Mutations in a nanobody designed against FlgN

The target was the bacterial flagellar protein FlgN: MSDALVDKLLESFDELDRCIAVTKEVLGNKKGVPEDVVSRVNQYSDIVSKQRSLAEELRSHITGQNWSEVARHVKLINGLSTMIRDDAQAILSGAYNTVSSEKAEELLS

The starting nanobody, numbered sequentially like the target, was: QVQLVETGGGLVQPGGSLRLSCTASGFTFSSYFMTWYRQAPGKQRELVAVINSSGDNTNYTDSVRGRFTISRDNTKNMVYLQMNSLKPEDTAVYYCNVLSSDSWGQGTQVTVSS

The two are predicted to dock like this:
Amino acid sequence: MSDALVDKLLESFDELDRCIAVTKEVLGNKKGVPEDVVSRVNQYSDIVSKQRSLAEELRSHITGQNWSEVARHVKLINGLSTMIRDDAQAILSGAYNTVSSEKAEELLS
Amino acid sequence: QVQLVETGGGLVQPGGSLRLSCTASGFTFSSYFMTWYRQAPGKQRELVAVINSSGDNTNYTDSVRGRFTISRDNTKNMVYLQMNSLKPEDTAVYYCNVLSSDSWGQGTQVTVSS
Repeated sequence: MSDALVDKLLESFDELDRCIAVTKEVLGNKKGVPEDVVSRVNQYSDIVSKQRSLAEELRSHITGQNWSEVARHVKLINGLSTMIRDDAQAILSGAYNTVSSEKAEELLS
Repeated sequence: QVQLVETGGGLVQPGGSLRLSCTASGFTFSSYFMTWYRQAPGKQRELVAVINSSGDNTNYTDSVRGRFTISRDNTKNMVYLQMNSLKPEDTAVYYCNVLSSDSWGQGTQVTVSS
């Protein structure tokens, strides 16, 4: 059974995959990219695969009207998306040696 | 070869605290998001907490937010879960991992019972 919530989440994963693909392309055009940066970006596709699995579990919870589990899954999925976007943005901005959140906020202010 | 060793579990009363540790090897630990999962009897394994590669961004399932804290030490290849205000519902085997790994440690049993 298709529903609007799951369809919107799956669409957001396609957008996140495009963000990851852009990040990989930018890194592929640069020389001297450290192996750990490449490993971090390659891991993001695995995280999106986990998000798709969680979204498929939502279909069962929606059918069973288990709205607390629906809310829990959605929050987890969105949290992962935010973490990936933050990491990718830091990589693309050239902040390849990530600083702490507190220190990064100081630098940006 | 990926190896994950979880320690620090035990029997504790409601309201108590435990600190779990996970030693990881066989991969470039500092490059990976690390996670804690738990599996209660008769349930599927569920993700509890996530920490990014540098340790400066975290996320939690709602049932543990504000009570559990994930942290990591990239110099020791370790990830931790500080568990406070424990409830009987937290009883489970806890596992650390990367998000999409098919390699699992033995886990560490946490039992919260009066």

All structures and binding outcomes here are computed predictions, and none was tested by experiment.

Mutant 1. For Y32L+L99H, the predicted verdict was a large destabilization of binding. In the starting nanobody, Y32 in CDR1 had rested against target Q43, and L99 in CDR3 against target I47 and K50. The mutant could not be placed reliably on FlgN. Histidine is more polar than leucine and may have suited the I47 surface poorly, but the loss of the ring at position 32 could also have contributed. The starting design remained the parent sequence.

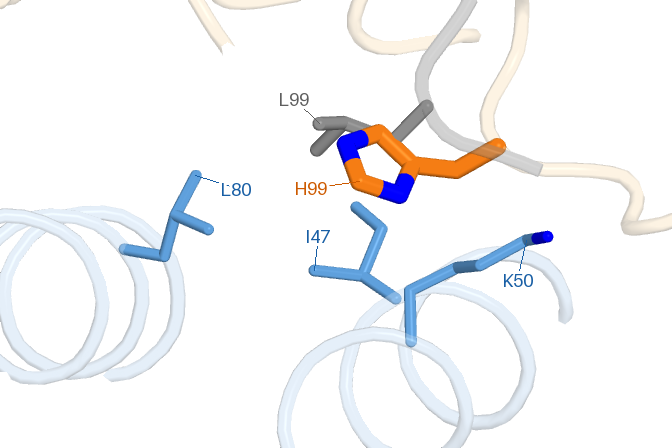
L99H is shown beside target I47, K50 and L80, with the old side chain in gray, the new one in orange and target residues in blue. Dashes in these pictures mark polar contacts in a single prediction; some don't hold up in repeat predictions, and the text doesn't count them.

Mutant 2. With S31K+F33I applied, predicted binding was sharply reduced. Both positions lie in CDR1. S31 had hydrogen-bonded to the backbone of target D36, and the backbones of S31 and F33 had bonded to target Q43. The F33 ring had lain across target Y44, I47, M83 and D87. No dependable complex emerged. Isoleucine may have covered that patch poorly, or lysine may have been repelled by target R40. Neither mutation was kept.

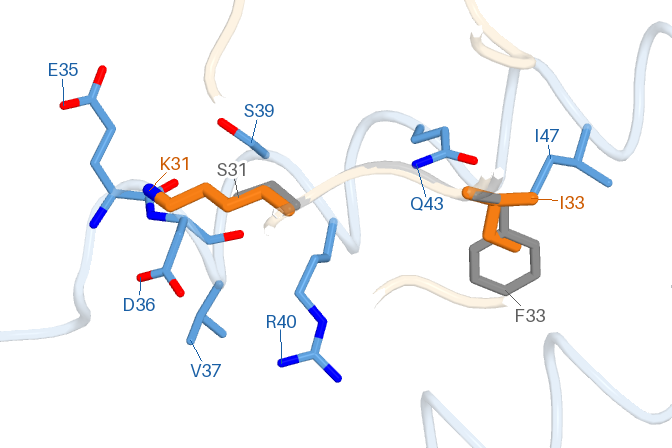
S31K+F33I is shown near target D36, R40, Q43 and I47, with the two designs superimposed.

Mutant 3. In this binder, N57S left predicted binding about the same. N57 in CDR2 had formed a hydrogen bond with target D86, whereas the shorter serine only grazed target M83. Binder N59 also lost its contact with target G79. That these losses cost so little suggested that the D86 bond was dispensable. The parent sequence kept N57.

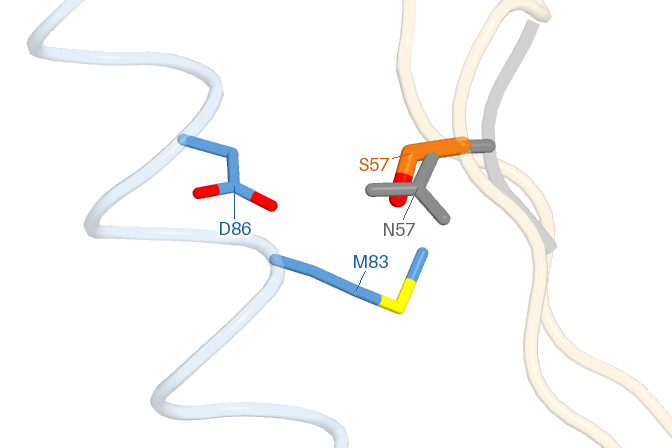
N57S is shown with target M83 and D86.

Mutant 4. Introducing F33G+V50L greatly lowered the predicted affinity. V50 in CDR2 had sat against target L80 and M83, sharing M83 with the F33 ring, and the mutant had no reliable binding position. Glycine removed the ring entirely, probably leaving a gap over the hydrophobic patch that a slightly longer residue at position 50 could not fill. The separate effect of V50L was unknown, and both mutations were dropped.

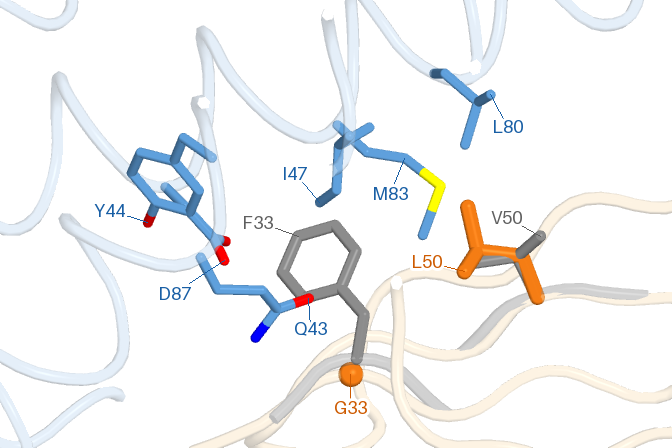
F33G+V50L is shown with target Y44, I47, L80 and M83, with the two designs superimposed.

Mutant 5. F33L on its own was predicted to be strongly destabilizing for binding. The packing of F33 against target Y44, I47, M83 and D87 gave way to an uncertain complex. Leucine is hydrophobic too, so the result suggested that this patch needed the size and flat face of an aromatic ring. It also offered a plausible explanation for mutants 2 and 4. F33 stayed.

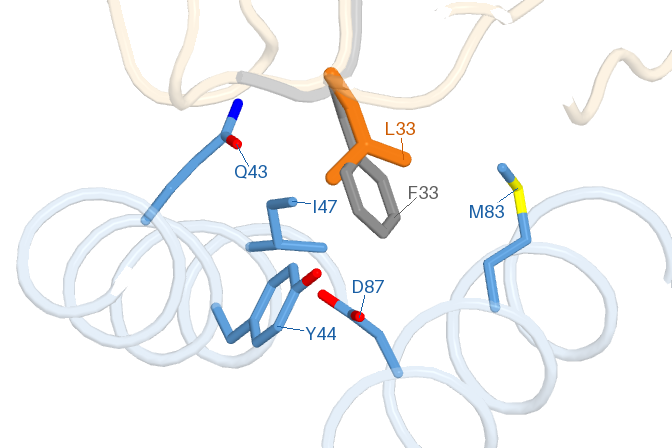
F33L is shown among target Q43, Y44, I47, M83 and D87.

Mutant 6. Under S31F+F33S, binding was expected to be much weaker. The pair moved the phenyl ring along CDR1, replacing the serine that had bonded to target D36 and leaving a small polar group to face target Y44, I47 and M83. No convincing arrangement was found. Losing F33 was probably enough to account for this, so little could be learned about F31. The parent sequence was unchanged.

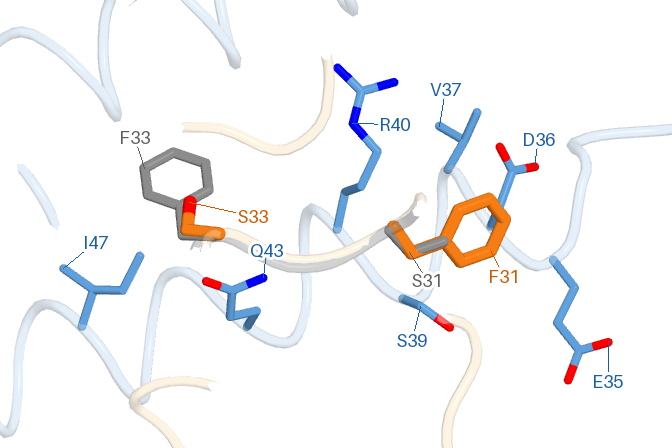
S31F+F33S is shown near target D36, R40, Q43 and I47, with the two designs superimposed.

Mutant 7. The combination F33L+D56E reduced predicted binding severely. D56 in CDR2 had made no persistent contact with FlgN, and lengthening it while keeping its charge did not restore a credible complex. F33L alone had already done comparable damage, so the effect of D56E could not be read. Both were discarded.

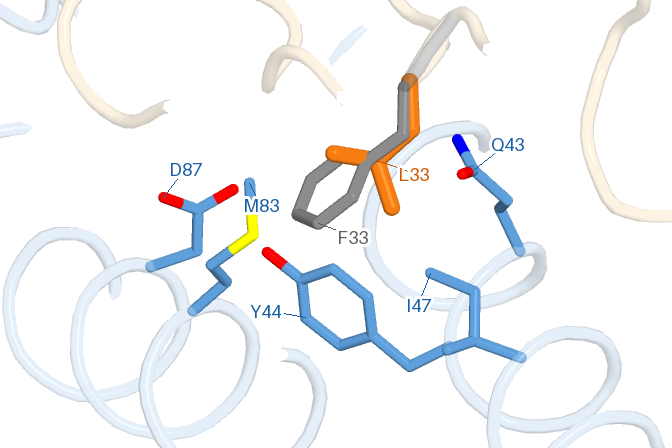
F33L is shown with target Y44, I47, M83 and D87, with the two designs superimposed.

Mutant 8. Introducing S31V raised the predicted affinity. Valine gave up the serine's hydrogen bond to the backbone of target D36, but it packed against target D36, S39 and R40 and kept its own backbone bond to target Q43. Across the interface, binder L99 gained contact with target L80. A compact nonpolar group apparently gained more by covering this stretch of helix than the hydroxyl had by bonding to it. This mutant became the parent sequence.

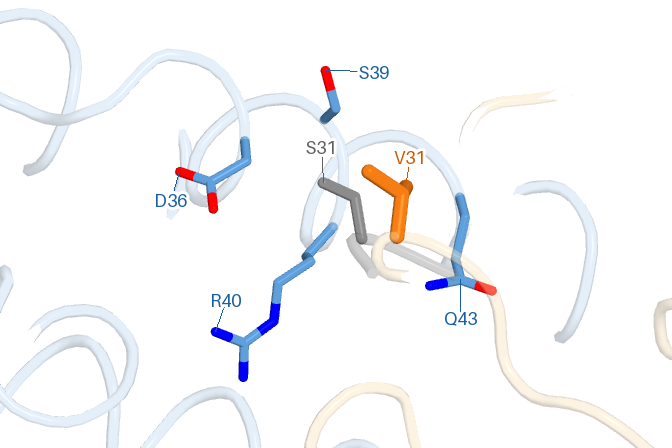
S31V is shown beside target D36, S39, R40 and Q43.

Mutant 9. For F33T, the computed verdict was a major loss of binding. In the new parent sequence, F33 had lain against target Q43, Y44, I47, M83 and D87, while the threonine mutant could not be positioned with any certainty. A short, partly polar side chain presumably could not span that surface, even with V31 present. F33 was retained.

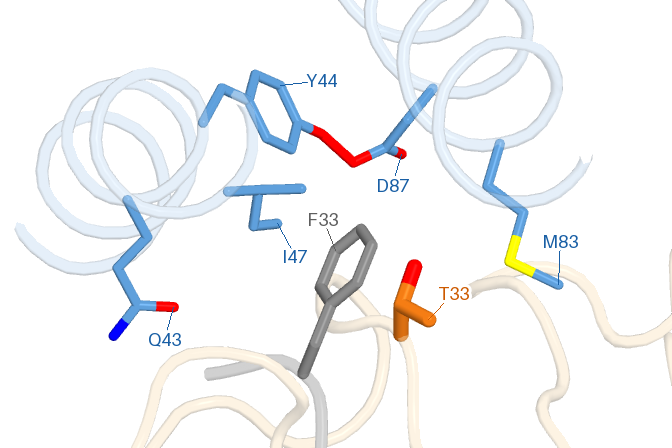
F33T is shown among target Q43, Y44, I47, M83 and D87.

Mutant 10. With N52Q+S100L applied, predicted binding fell steeply. N52 in CDR2 had hydrogen-bonded to target D87, and S100 in CDR3 had touched target D46. The modelled complex became unreliable. The extra methylene of glutamine may have pushed the amide out of register, or leucine may have been too bulky and nonpolar beside the aspartate. The two effects could not be separated, and neither mutation was adopted.

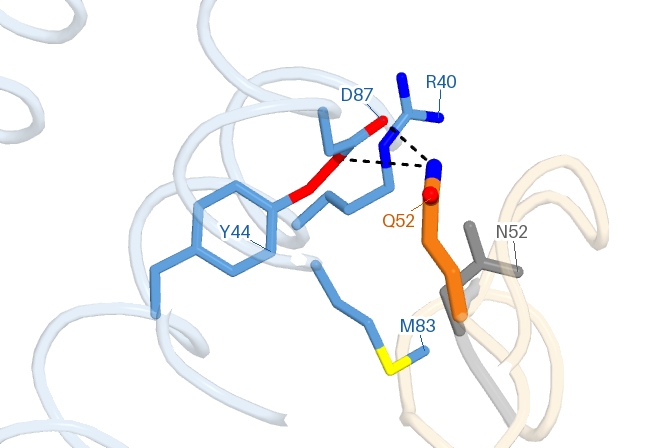
N52Q is shown with target R40, Y44, M83 and D87.

Mutant 11. In this binder, S54V+S100T boosted predicted binding. S54 in CDR2 had only brushed target T98, and V54 made similarly faint contact with target R40. T100 kept the serine's contact with target D46 and also reached target I47. Threonine retains a hydroxyl while adding a methyl group, which plausibly suited a spot between an acidic and a hydrophobic residue, although neither mutation was tried alone. Both entered the parent sequence.

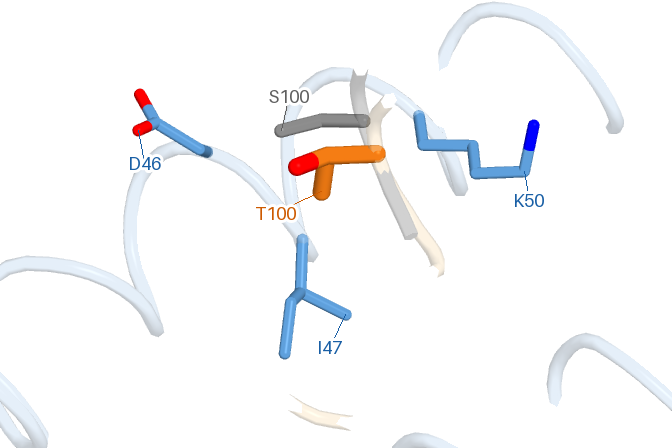
S100T is shown beside target D46, I47 and K50.

Mutant 12. Introducing Y32H+N57F lowered the expected affinity by a wide margin. Y32 had leaned on target Q43 and N57 had bonded to target D86, and the mutant had no well-defined place on FlgN. Because serine had been tolerated at position 57, the lost hydrogen bond was an unlikely cause. Crowding by a phenyl ring next to D86 was more plausible, though a contribution from H32 could not be excluded. The parent sequence stood.

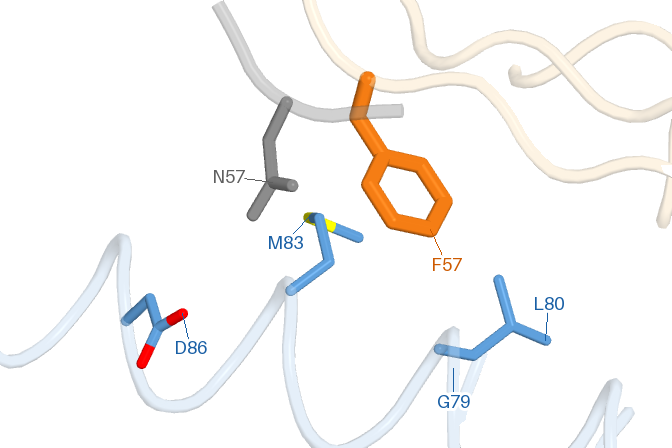
N57F is shown with target G79, L80, M83 and D86.

Mutant 13. V31E was predicted to be destabilizing for binding. Glutamate still touched target S39, as valine had, but the backbone bonds from binder positions 31 and 33 to target Q43 disappeared. The longer, charged side chain may have been unfavorable near the acidic target D36 and shifted CDR1, and it formed no salt bridge with target R40 in return. V31 was kept.

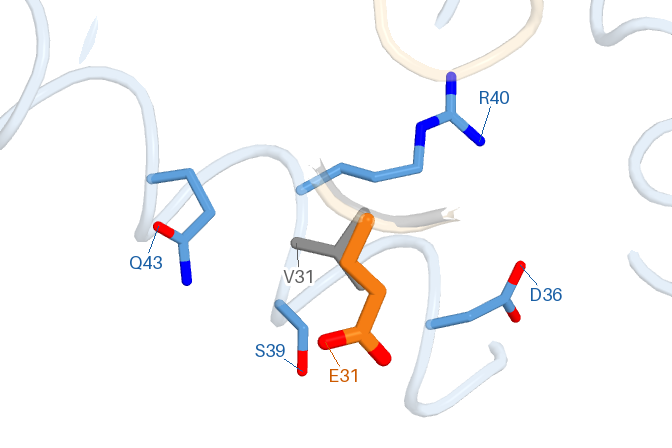
V31E is shown beside target D36, S39, R40 and Q43.

Mutant 14. With F33E+N57F in place, binding was expected to be greatly reduced. F33 had covered target Y44, I47 and M83, N57 had bonded to target D86, and no trustworthy complex remained. Glutamate would have put a negative charge on a hydrophobic patch close to target D87, a likely penalty on top of losing the ring. N57F may have added to it. Both were rejected.

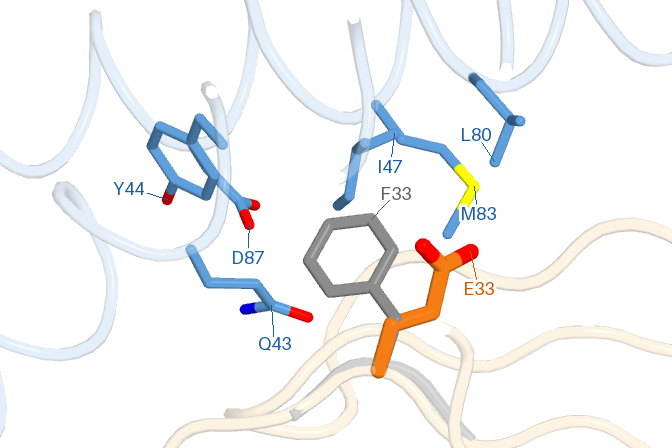
F33E is shown with target Y44, I47, M83 and D87, with the two designs superimposed.

Mutant 15. The pair N57T+L99G cut predicted binding drastically. L99 had packed against target I47, K50 and L80, and N57 had held its bond to target D86. The mutant's position on FlgN was unresolved. Glycine would have removed that packing and made CDR3 more flexible. Given the tolerance for serine at position 57, L99G was the likelier cause, though it was not isolated. The parent sequence did not change.

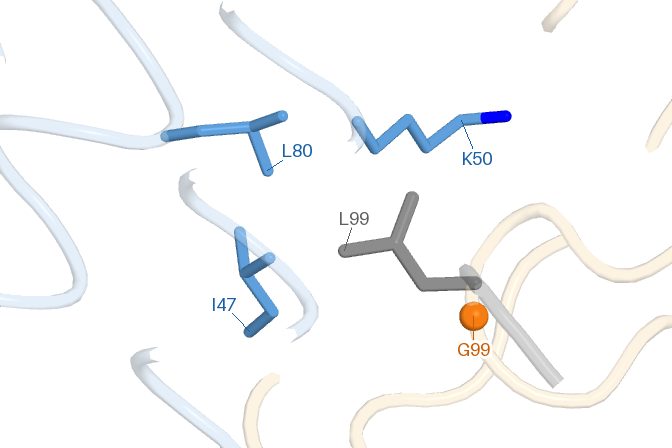
L99G is shown beside target I47, K50 and L80.

Mutant 16. Introducing Y32H+V54W raised the predicted affinity. Where V54 had hardly reached target R40, tryptophan packed against target V37, R40, I91 and Y96. Binder S30 gained a backbone bond to R40, and binder D56 a hydrogen bond to Y96. H32 only skimmed target Q43, and the backbones of V31 and F33 lost their bonds to Q43, although V31 now packed against it. The broad indole probably drove the gain by covering nonpolar surface and the flank of the arginine, but it was not tried alone. The tolerance of H32 here also pointed toward N57F as the problem in mutant 12. Both mutations were kept.

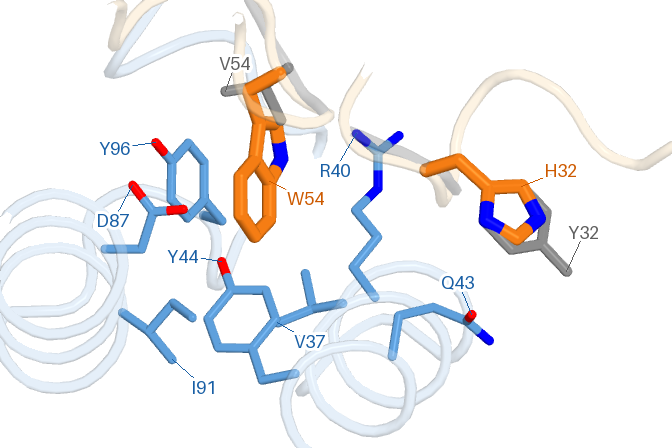
Y32H+V54W is shown with target V37, R40, Q43, I91 and Y96, with the two designs superimposed.

Mutant 16 was the best design overall. It differed from the start by S31V+Y32H+S54W+S100T, had a confidently modelled interface and was predicted to bind far better. Its sequence was: QVQLVETGGGLVQPGGSLRLSCTASGFTFSVHFMTWYRQAPGKQRELVAVINSWGDNTNYTDSVRGRFTISRDNTKNMVYLQMNSLKPEDTAVYYCNVLTSDSWGQGTQVTVSS

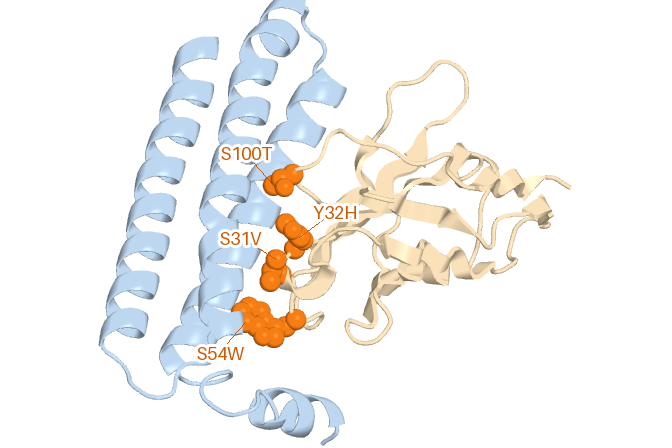
The whole final complex is shown with the target in pale blue, the binder in pale orange and the side chains that differ from the start as orange spheres.

The predictions favored a binder that covered the hydrophobic surface of the FlgN helices with well-fitted side chains. The strongest evidence was for phenylalanine at binder position 33, over target Y44, I47 and M83. Beside it, L99 covered target I47 and L80, and V50 met target M83, though both were only changed alongside other mutations. A compact nonpolar residue was favored at position 31, against target S39, R40 and Q43. The paired gains supported a large aromatic at 54, reaching target V37, R40, I91 and the loop residue Y96, and threonine at 100, between target D46 and I47.

Polar contacts bordered this core. Binder N52 bonded to target D87, and binder N57 made an apparently dispensable bond to target D86. In the framework, E46 and D62 formed salt bridges with target R72 and K75, and L47 rested on target L76, but none of these was varied. Binder D56 bonded to target Y96 while sitting close to the like charge of target D87.

The predictions argued most clearly against smaller or nonaromatic residues at binder position 33 and against glutamate at 31. With less certainty, because the mutations came in pairs, they also disfavored glycine or histidine at 99, a bulky ring at 57, and lengthening the side chains at 52 and 100 together.